Interviewer: What is the target, and where does the binder sit on it?

Designer: It is an ACT domain-containing protein from Actinomycetes. The binder, a 121-residue nanobody, is modelled against a site made of strands, a short helix and the adjoining loops.

Interviewer: Here is the target sequence: MTPAFGMAVTRQEDWRMAHDGDIQGTRSGSGPTSPGEPGLRHMTSTPAARPQNLRVLEGRFVLGRVSDISAVAADTDLLALVLGPDGGAAMLRDDTAENGWAALWNGDDAHDPEATGMLSAIVAPLAAGELPVWTAASYDGDLVLVPADRLEEAVGMLRRAGHQVAM

And here is the starting nanobody: QWQLVESGGGLVQAGGSLRLSCTASGFAVGSVDMGWYRQTAGNEREWVAWINASGGTSYADSVKGRFTISRDNAKNTVYLQMNSLKPEDTAVYYCAALRYDHRSGTFKIYWGQGTPVTVSS

Predicted starting complex, target first:
């Protein structure tokens, strides 16, 4: 059986840098008299536009570059493998990792592949809480990885944003 | 530093059995994801079987039900038991170990020298 190729790994740092770049050109105008800002502004005050059922996958994961794609593709610890323009990267289970990651999965429920905002509804509350994330999107769902030692913090953020998270 | 040495290959009749061994040095086999590949002349190496550090196993479709991967931590050795051998199983068999280097963030695979297996009809 061939492991699933084509799952993408999207680093939150890259996502945040692209997202921040879109915002960098805007500066607040004069003081509080600017029209349209009469009340509070909350990056996470809107419940997730797409509340979702998330599950924390068993295990701890490491992320790394891959020099030999075929060997990693056969490994039963493989969670995700991305073949990018400059080579491969993988997420593999390693329960002994000291600086490992925990994985959240939204794919237990069927998603319309054309649905918008599914991944952003998960990562935006985490970004607002300044958690690093790694992501890989797939046809059936999305993986969102957070530092394993900050998992409970991440789950709290996601629940406050309106998601249900099974541990 | 990491080294893998295969043994146990040879000539066997179709329908027969053979057990390959891969003895490791430089690391404990119980802590490392390992497997077996095979290669025929002019072709790329083909995955055969895999065993992860926690003991989970997987197999290529062409060998399921006939081959079994296992390990003996006390001997620091991984085995491939090959039963019901067919002429198309003829290949050089390689042991492989996957290393994660946390300093460079890189997965690297280490290979043995290979042990030839010939299955005669």
């Amino acid at each position: 059986m061939t492991p699933a190729f084509g799952m993408a790994v999207t680093r939150q740092e890259d996502w945040r840098m692209a997202h921040d770049g879109d915002i960098q050109g805007t500066r607040s105008g004069s003081g509080p008299t600017s029209p349209g800002e009469p009340g509070l502004r909350h990056m996470t005050s809107t419940p997730a536009a797409r509340p979702q059922n998330l599950r924390v996958l068993e295990g701890r994961f490491v992320l790394g570059r891959v020099s030999d794609i075929s060997a990693v593709a056969a490994d039963t610890d493989l969670l995700a493998l991305v073949l990018g323009p400059d080579g491969g990267a993988a997420m593999l289970r390693d329960d002994t990792a000291e600086n490992g990651w925990a994985a959240l999965w939204n794919g237990d429920d069927a998603h319309d592949p054309e649905a918008t905002g599914m991944l952003s509804a998960i990562v935006a509350p985490l970004a607002a809480g300044e958690l690093p994330v790694w992501t890989a999107a797939s046809y059936d769902g999305d993986l969102v990885l957070v530092p394993a030692d900050r998992l409970e913090e991440a789950v709290g953020m996601l629940r406050r944003a309106g998601h249900q998270v099974a541990m | 530093q990491w080294q893998l040495v295969e043994s146990g290959g040879g000539l066997v009749q179709a329908g027969g059995s053979l057990r390959l061994s891969c003895t490791a040095s430089g690391f404990a086999v119980g802590s490392v994801d390992m497997g077996w590949y095979r290669q025929t002349a002019g072709n790329e190496r083909e995955w055969v079987a895999w065993i992860n550090a926690s003991g989970g196993t997987s197999y290529a479709d062409s060998v399921k039900g006939r081959f079994t991967i296992s390990r003996d931590n006390a001997k620091n050795t991984v085995y491939l038991q090959m039963n019901s051998l067919k002429p198309e199983d003829t290949a050089v068999y390689y042991c492989a170990a996957l290393r994660y280097d946390h300093r460079s963030g890189t997965f690297k695979i280490y290979w043995g020298q290979g042990t030839p297996v010939t299955v005669s009809s």

How are changes to it judged?

Designer: Every structure and effect is computed rather than measured, with outcomes resting on how a prediction rates the interface. Each trial is compared with the parent sequence, the best design up to that point. Numbering runs sequentially along each chain and follows no antibody scheme.

Interviewer: The first trial changes tyrosine 100 to tryptophan, in the binder's CDR3 loop. What happens?

Designer: Predicted binding is weaker, so tyrosine stays. Tyr100 rests against the target's Val62 and Leu63 and hydrogen bonds to the Leu63 backbone. Tryptophan keeps that packing and reaches Gly64, but loses the bond. Its larger ring may fit this strand less well, despite touching more of it.

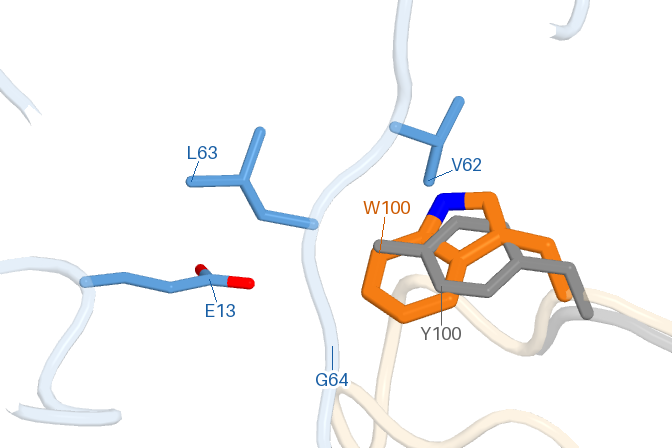
Tyrosine 100 to tryptophan near target Val62, Leu63 and Gly64, with the old side chain gray, the new one orange and target residues blue. Here and below, any dashes link polar atoms that lie close in one sampled model; the text goes by what most predictions agree on, which may be fewer bonds.

Interviewer: What about isoleucine 109 to valine, further along CDR3?

Designer: It ranks better and is carried forward. Both side chains lie against the target's Asp68 and Ala71, so the local contacts don't explain the gain. The binder's framework Tyr37 adds a hydrogen bond to the backbone of target Ser70, so perhaps the smaller residue lets the helix settle differently.

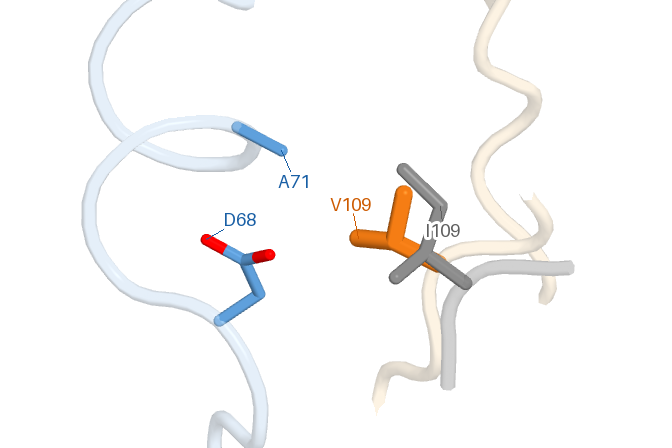
Isoleucine 109 to valine beside target Asp68 and Ala71.

Interviewer: And phenylalanine 107 to threonine, in the same loop?

Designer: That is predicted to destabilize the complex severely, and it is dropped. Phe107 covers a largely nonpolar patch on the target's strands, formed by Val62, Leu63, Gly64, Ala90 and Leu92, while its backbone bonds to Arg65 and Ser67. The variant cannot be placed reliably on the target. Presumably a small polar side chain cannot replace the ring.

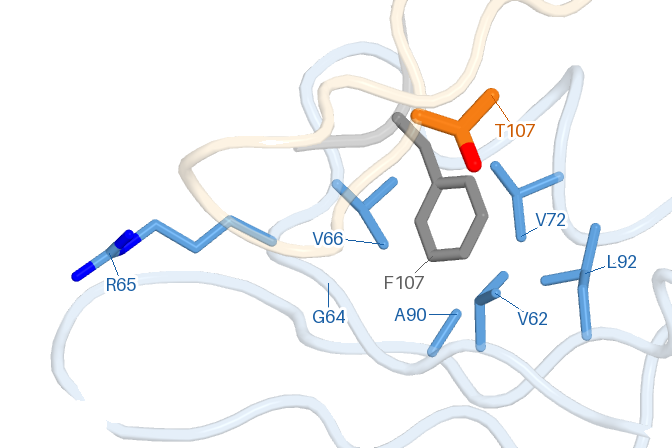
Phenylalanine 107 to threonine, overlaid on the earlier design's pose, near target Val62, Gly64, Ala90 and Leu92.

Interviewer: The next trial pairs aspartate 33 to glycine, in CDR1, with lysine 108 to leucine, in CDR3. How does it fare?

Designer: The pair is predicted to boost binding, and both changes enter the parent sequence. Asp33 sits close to the target's Asp75 and Asp77, and glycine removes that meeting of negative charges. Position 108 only grazes target Ser67, before and after. Elsewhere, the binder's Tyr37 gains a bond to Ser70 and Trp50 meets Ala71, while Tyr100 stops packing against Leu63 and Val109 leaves Ala71. Relief of repulsion is a plausible cause, but neither change is tested alone.

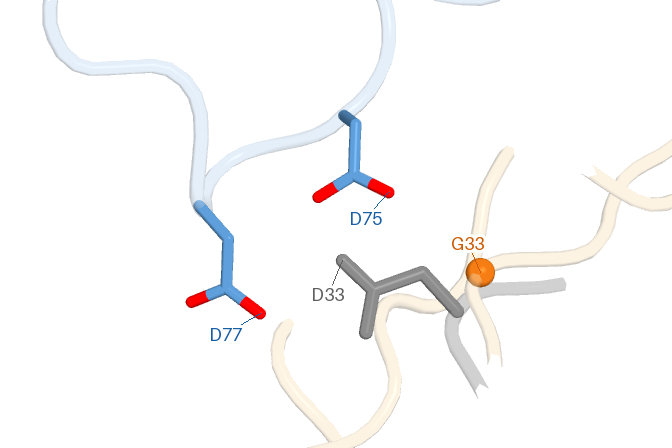
Aspartate 33 to glycine beside target Asp75 and Asp77.

Interviewer: What does glycine 105 to aspartate do in CDR3?

Designer: It is predicted to be neutral, so glycine remains. Either residue pairs its backbone with that of target Arg65, an interaction that needs no particular side chain.

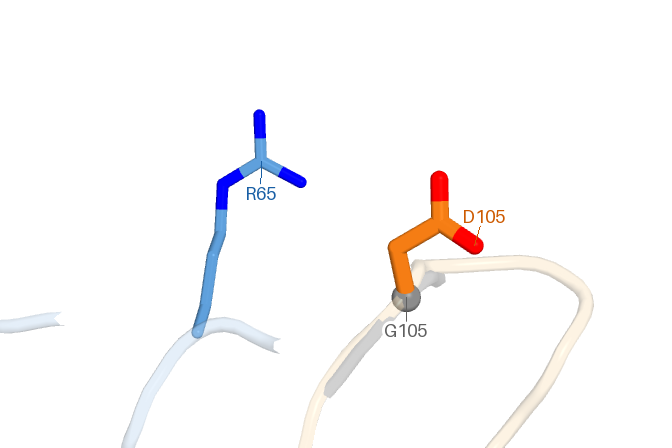
Glycine 105 to aspartate beside target Arg65.

Interviewer: And leucine 98 to histidine, near the start of CDR3?

Designer: This one ranks worse and is set aside. Leu98 makes a nonpolar contact with Val72 on the target's helix. Histidine also reaches Ala71 and hydrogen bonds to Asp75. Around it, the binder's Ser104 gains a bond to Arg65 and Val109 regains Ala71, but Tyr37 loses its bond to Ser70 and Trp50 leaves Ala71. The new bonds may not repay the cost of putting a polar ring against valine.

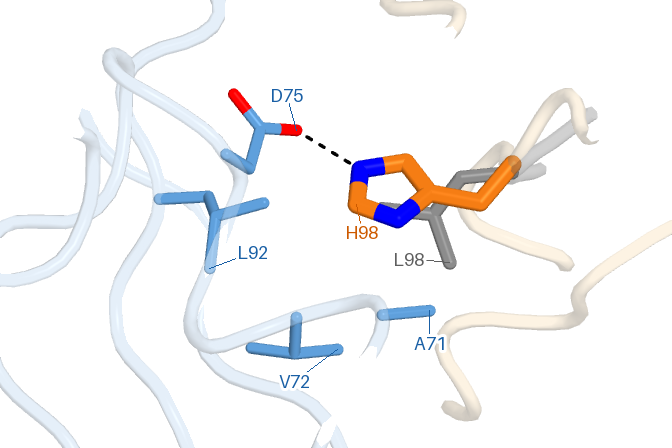
Leucine 98 to histidine among target Ala71, Val72, Asp75 and Leu92.

Interviewer: How about serine 104 to aspartate, also in CDR3?

Designer: Predicted binding is about the same, and the parent sequence stands. Serine only brushes target Arg65. Aspartate bonds to it through the backbone, and the binder's Tyr100 again leans on Leu63. No salt bridge to the arginine appears, which may be why the charge adds little.

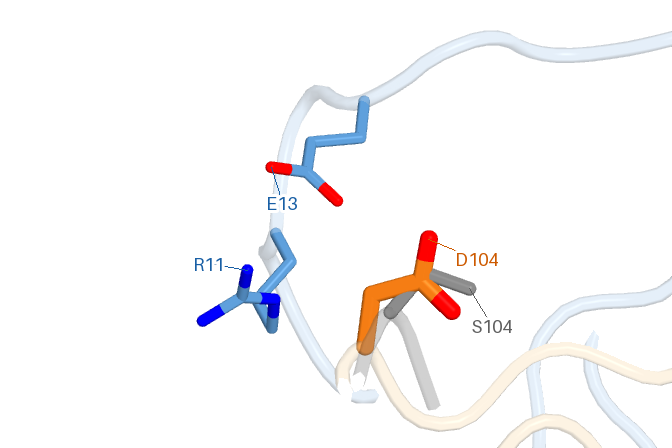
Serine 104 to aspartate, with the old binder overlaid on the new pose, near target Arg11 and Glu13.

Interviewer: What follows from leucine 108 to valine?

Designer: The ranking is essentially unchanged, so leucine stays. Both residues make only glancing contact with target Ser67, suggesting that this side chain is peripheral.

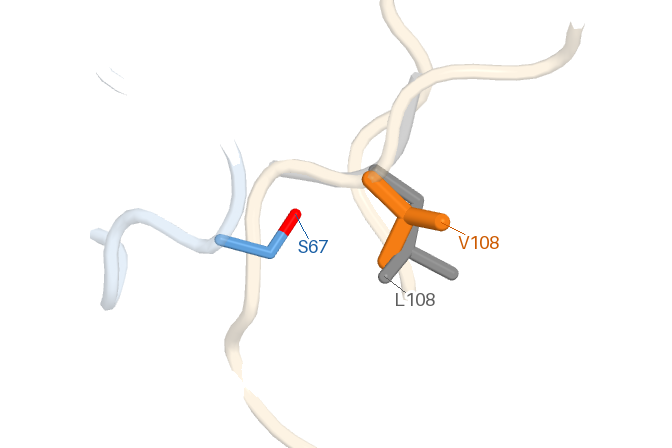
Leucine 108 to valine beside target Ser67.

Interviewer: Now tyrosine 100 to threonine comes with valine 109 to aspartate. What is the result?

Designer: Together they are predicted to be strongly deleterious, and neither is kept. In the parent sequence, Tyr100 contacts target Val62 and the Leu63 backbone, while Val109 lies against Asp68. The variant has no dependable modelled arrangement, so its contacts are unknown. Losing the ring and placing a negative charge beside Asp68 could both contribute.

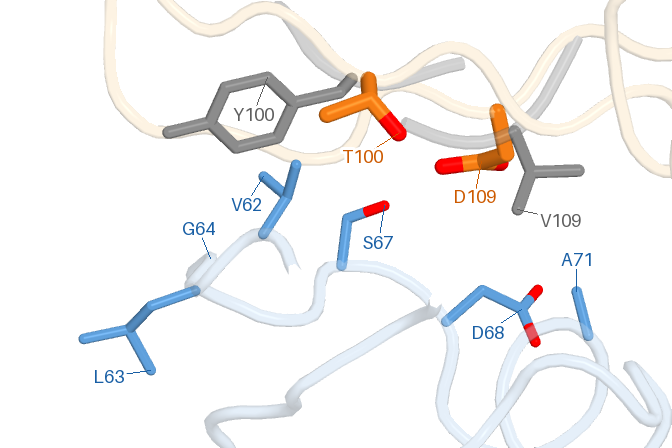
Tyrosine 100 to threonine and valine 109 to aspartate, overlaid on the earlier design's pose, near target Val62, Leu63, Asp68 and Ala71.

Interviewer: Over in CDR2, what about asparagine 52 to glycine?

Designer: Predicted binding is much stronger, and this becomes the parent sequence. Asn52 hydrogen bonds to the target's Thr76 and Asp77, whereas glycine hardly touches that loop. However, the backbones of the binder's Ala53 and Ser54 now bond to Asp77, and that of Ser104 to Arg65. Removing the side chain seems to let CDR2 offer its backbone amides, which are good partners for a carboxylate.

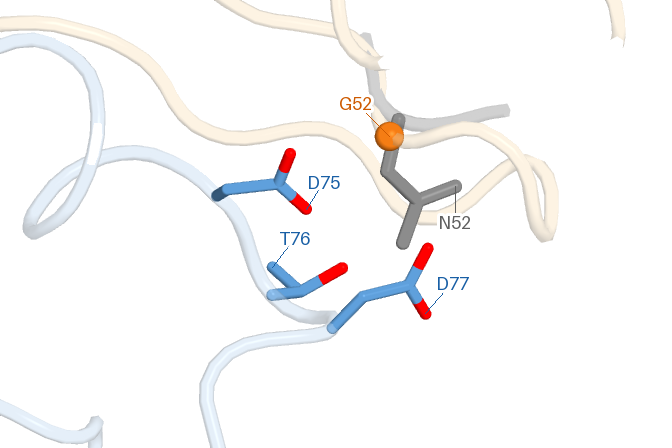
Asparagine 52 to glycine beside target Asp75, Thr76 and Asp77.

Interviewer: And glycine 52 to alanine together with tyrosine 100 to leucine?

Designer: The combination ranks about level with the parent sequence, which is retained. Ala52 rests against target Asp77. Leu100 keeps the contact with Val62 but lacks the bond to Leu63, and the binder's Phe107 loses its backbone pairing with Ser67. Unless the changes offset each other, a methyl group fits at 52 and the tyrosine's hydrogen bond is dispensable.

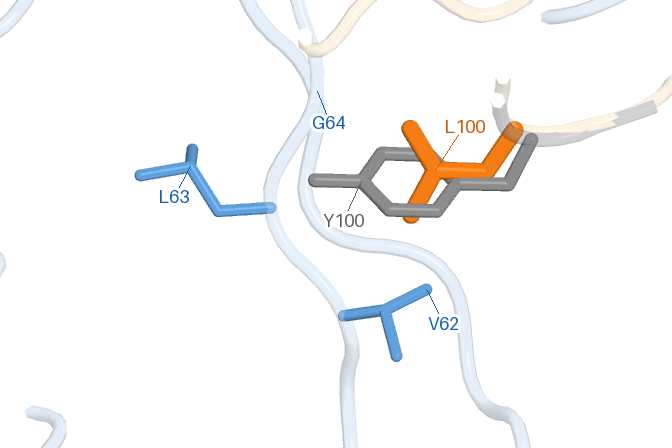
Tyrosine 100 to leucine beside target Val62, Leu63 and Gly64.

Interviewer: What happens with glycine 52 to lysine?

Designer: It is predicted to diminish binding sharply, so glycine stays. Unlike glycine, lysine forms a salt bridge with target Asp77 and a hydrogen bond to Thr76. But the binder's Ala53 and Ser54 lose their backbone bonds to Asp77, and Tyr37 and Val109 shift their contacts on the helix. As with asparagine, a longer side chain appears to obstruct the backbone's approach, even with a complementary charge.

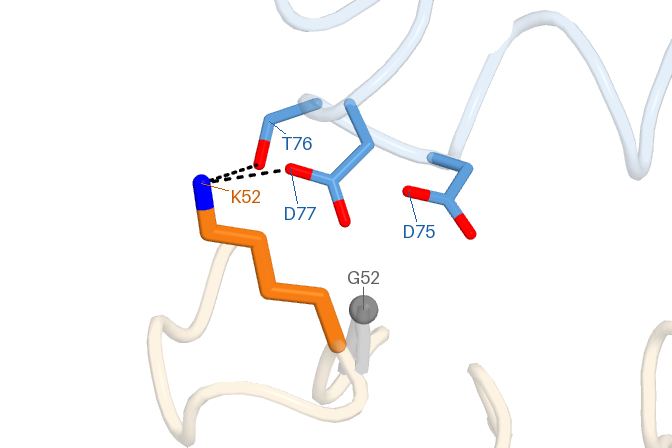
Glycine 52 to lysine beside target Asp75, Thr76 and Asp77.

Interviewer: How does tyrosine 100 to threonine do alone?

Designer: It ranks worse and is not adopted. Threonine scarcely reaches target Val62 and makes no bond to Leu63. Taken with leucine and tryptophan, this suggests the position needs enough nonpolar reach for Val62 without excess bulk. The setback is milder than when Asp109 accompanies it, which points to a cost from that aspartate, although the parent sequences differ.

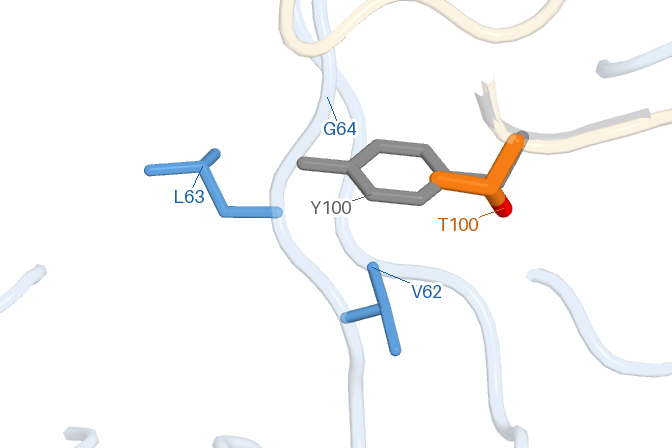
Tyrosine 100 to threonine beside target Val62, Leu63 and Gly64.

Interviewer: And phenylalanine 107 to glutamine?

Designer: Predicted binding is far weaker, so phenylalanine is kept. Glutamine preserves the backbone bonds to target Arg65 and Ser67 and still touches Gly64 and Leu92, but loses Val62, Leu63 and Ala90. Other contacts shift too, including loss of the bond from the binder's Tyr37 to Ser70. As with threonine here, the likely problem is poor coverage of the nonpolar patch.

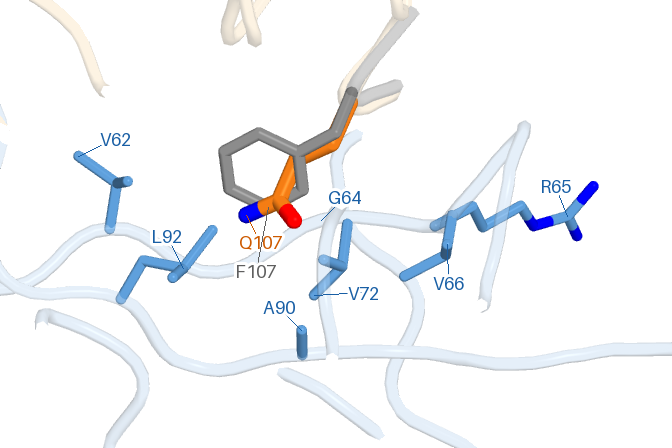
Phenylalanine 107 to glutamine among target Val62, Gly64, Arg65, Ala90 and Leu92.

Interviewer: What about serine 54 to threonine with serine 58 to phenylalanine, both in CDR2?

Designer: They are predicted to destabilize the complex greatly, and the parent sequence stands. Thr54 keeps serine's bonds to target Asp77 and adds packing against it. Phe58 presses against target Ala74, replacing a hydrogen bond to its backbone. That lost bond and added bulk make position 58 the likelier cause, but the trial cannot separate the changes.

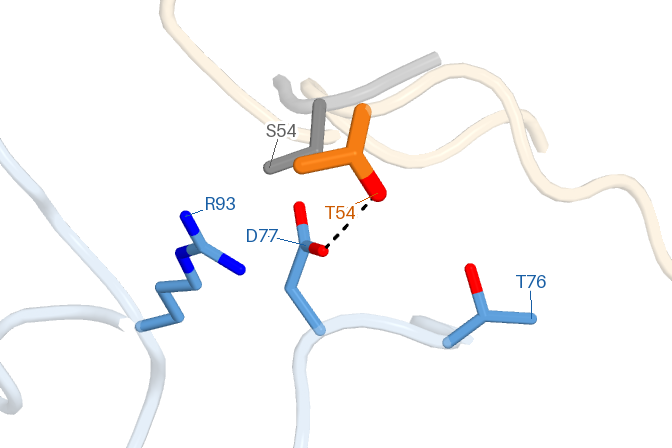
Serine 54 to threonine near target Thr76, Asp77 and Arg93.

Interviewer: Which design ranks best overall?

Designer: The one combining aspartate 33 to glycine, asparagine 52 to glycine, lysine 108 to leucine and isoleucine 109 to valine. It ranks far better than the start, and its interface is predicted with confidence. Its sequence is: QWQLVESGGGLVQAGGSLRLSCTASGFAVGSVGMGWYRQTAGNEREWVAWIGASGGTSYADSVKGRFTISRDNAKNTVYLQMNSLKPEDTAVYYCAALRYDHRSGTFLVYWGQGTPVTVSS

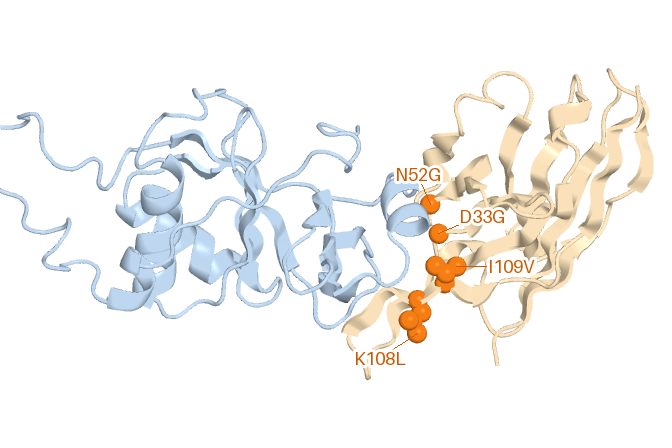
The whole final complex, with the target pale blue, the binder pale orange and side chains that differ from the start as orange spheres.

Interviewer: So what does this target want from a binder?

Designer: On the target's strands, the predictions favor a CDR3 that pairs its backbone with Arg65 and Ser67 and covers the nonpolar patch with Phe107. Position 100 suits tyrosine, or possibly leucine. Around the helix, they favor the binder's Leu98 and a compact Val109, supported by Tyr37, Trp47 and Trp50, which no trial varies. At the acidic loop, they favor glycine or perhaps alanine at binder position 52, leaving room for backbone bonds to target Asp77, with the serines at 54 and 58 retained. Positions 104, 105 and 108 tolerate the changes tried.

The predictions disfavor polar replacements at 98 and 107, threonine or tryptophan at 100, long side chains at 52 and, less certainly, negative charge at 33 or 109. An added contact, even a salt bridge, is best judged by what it displaces.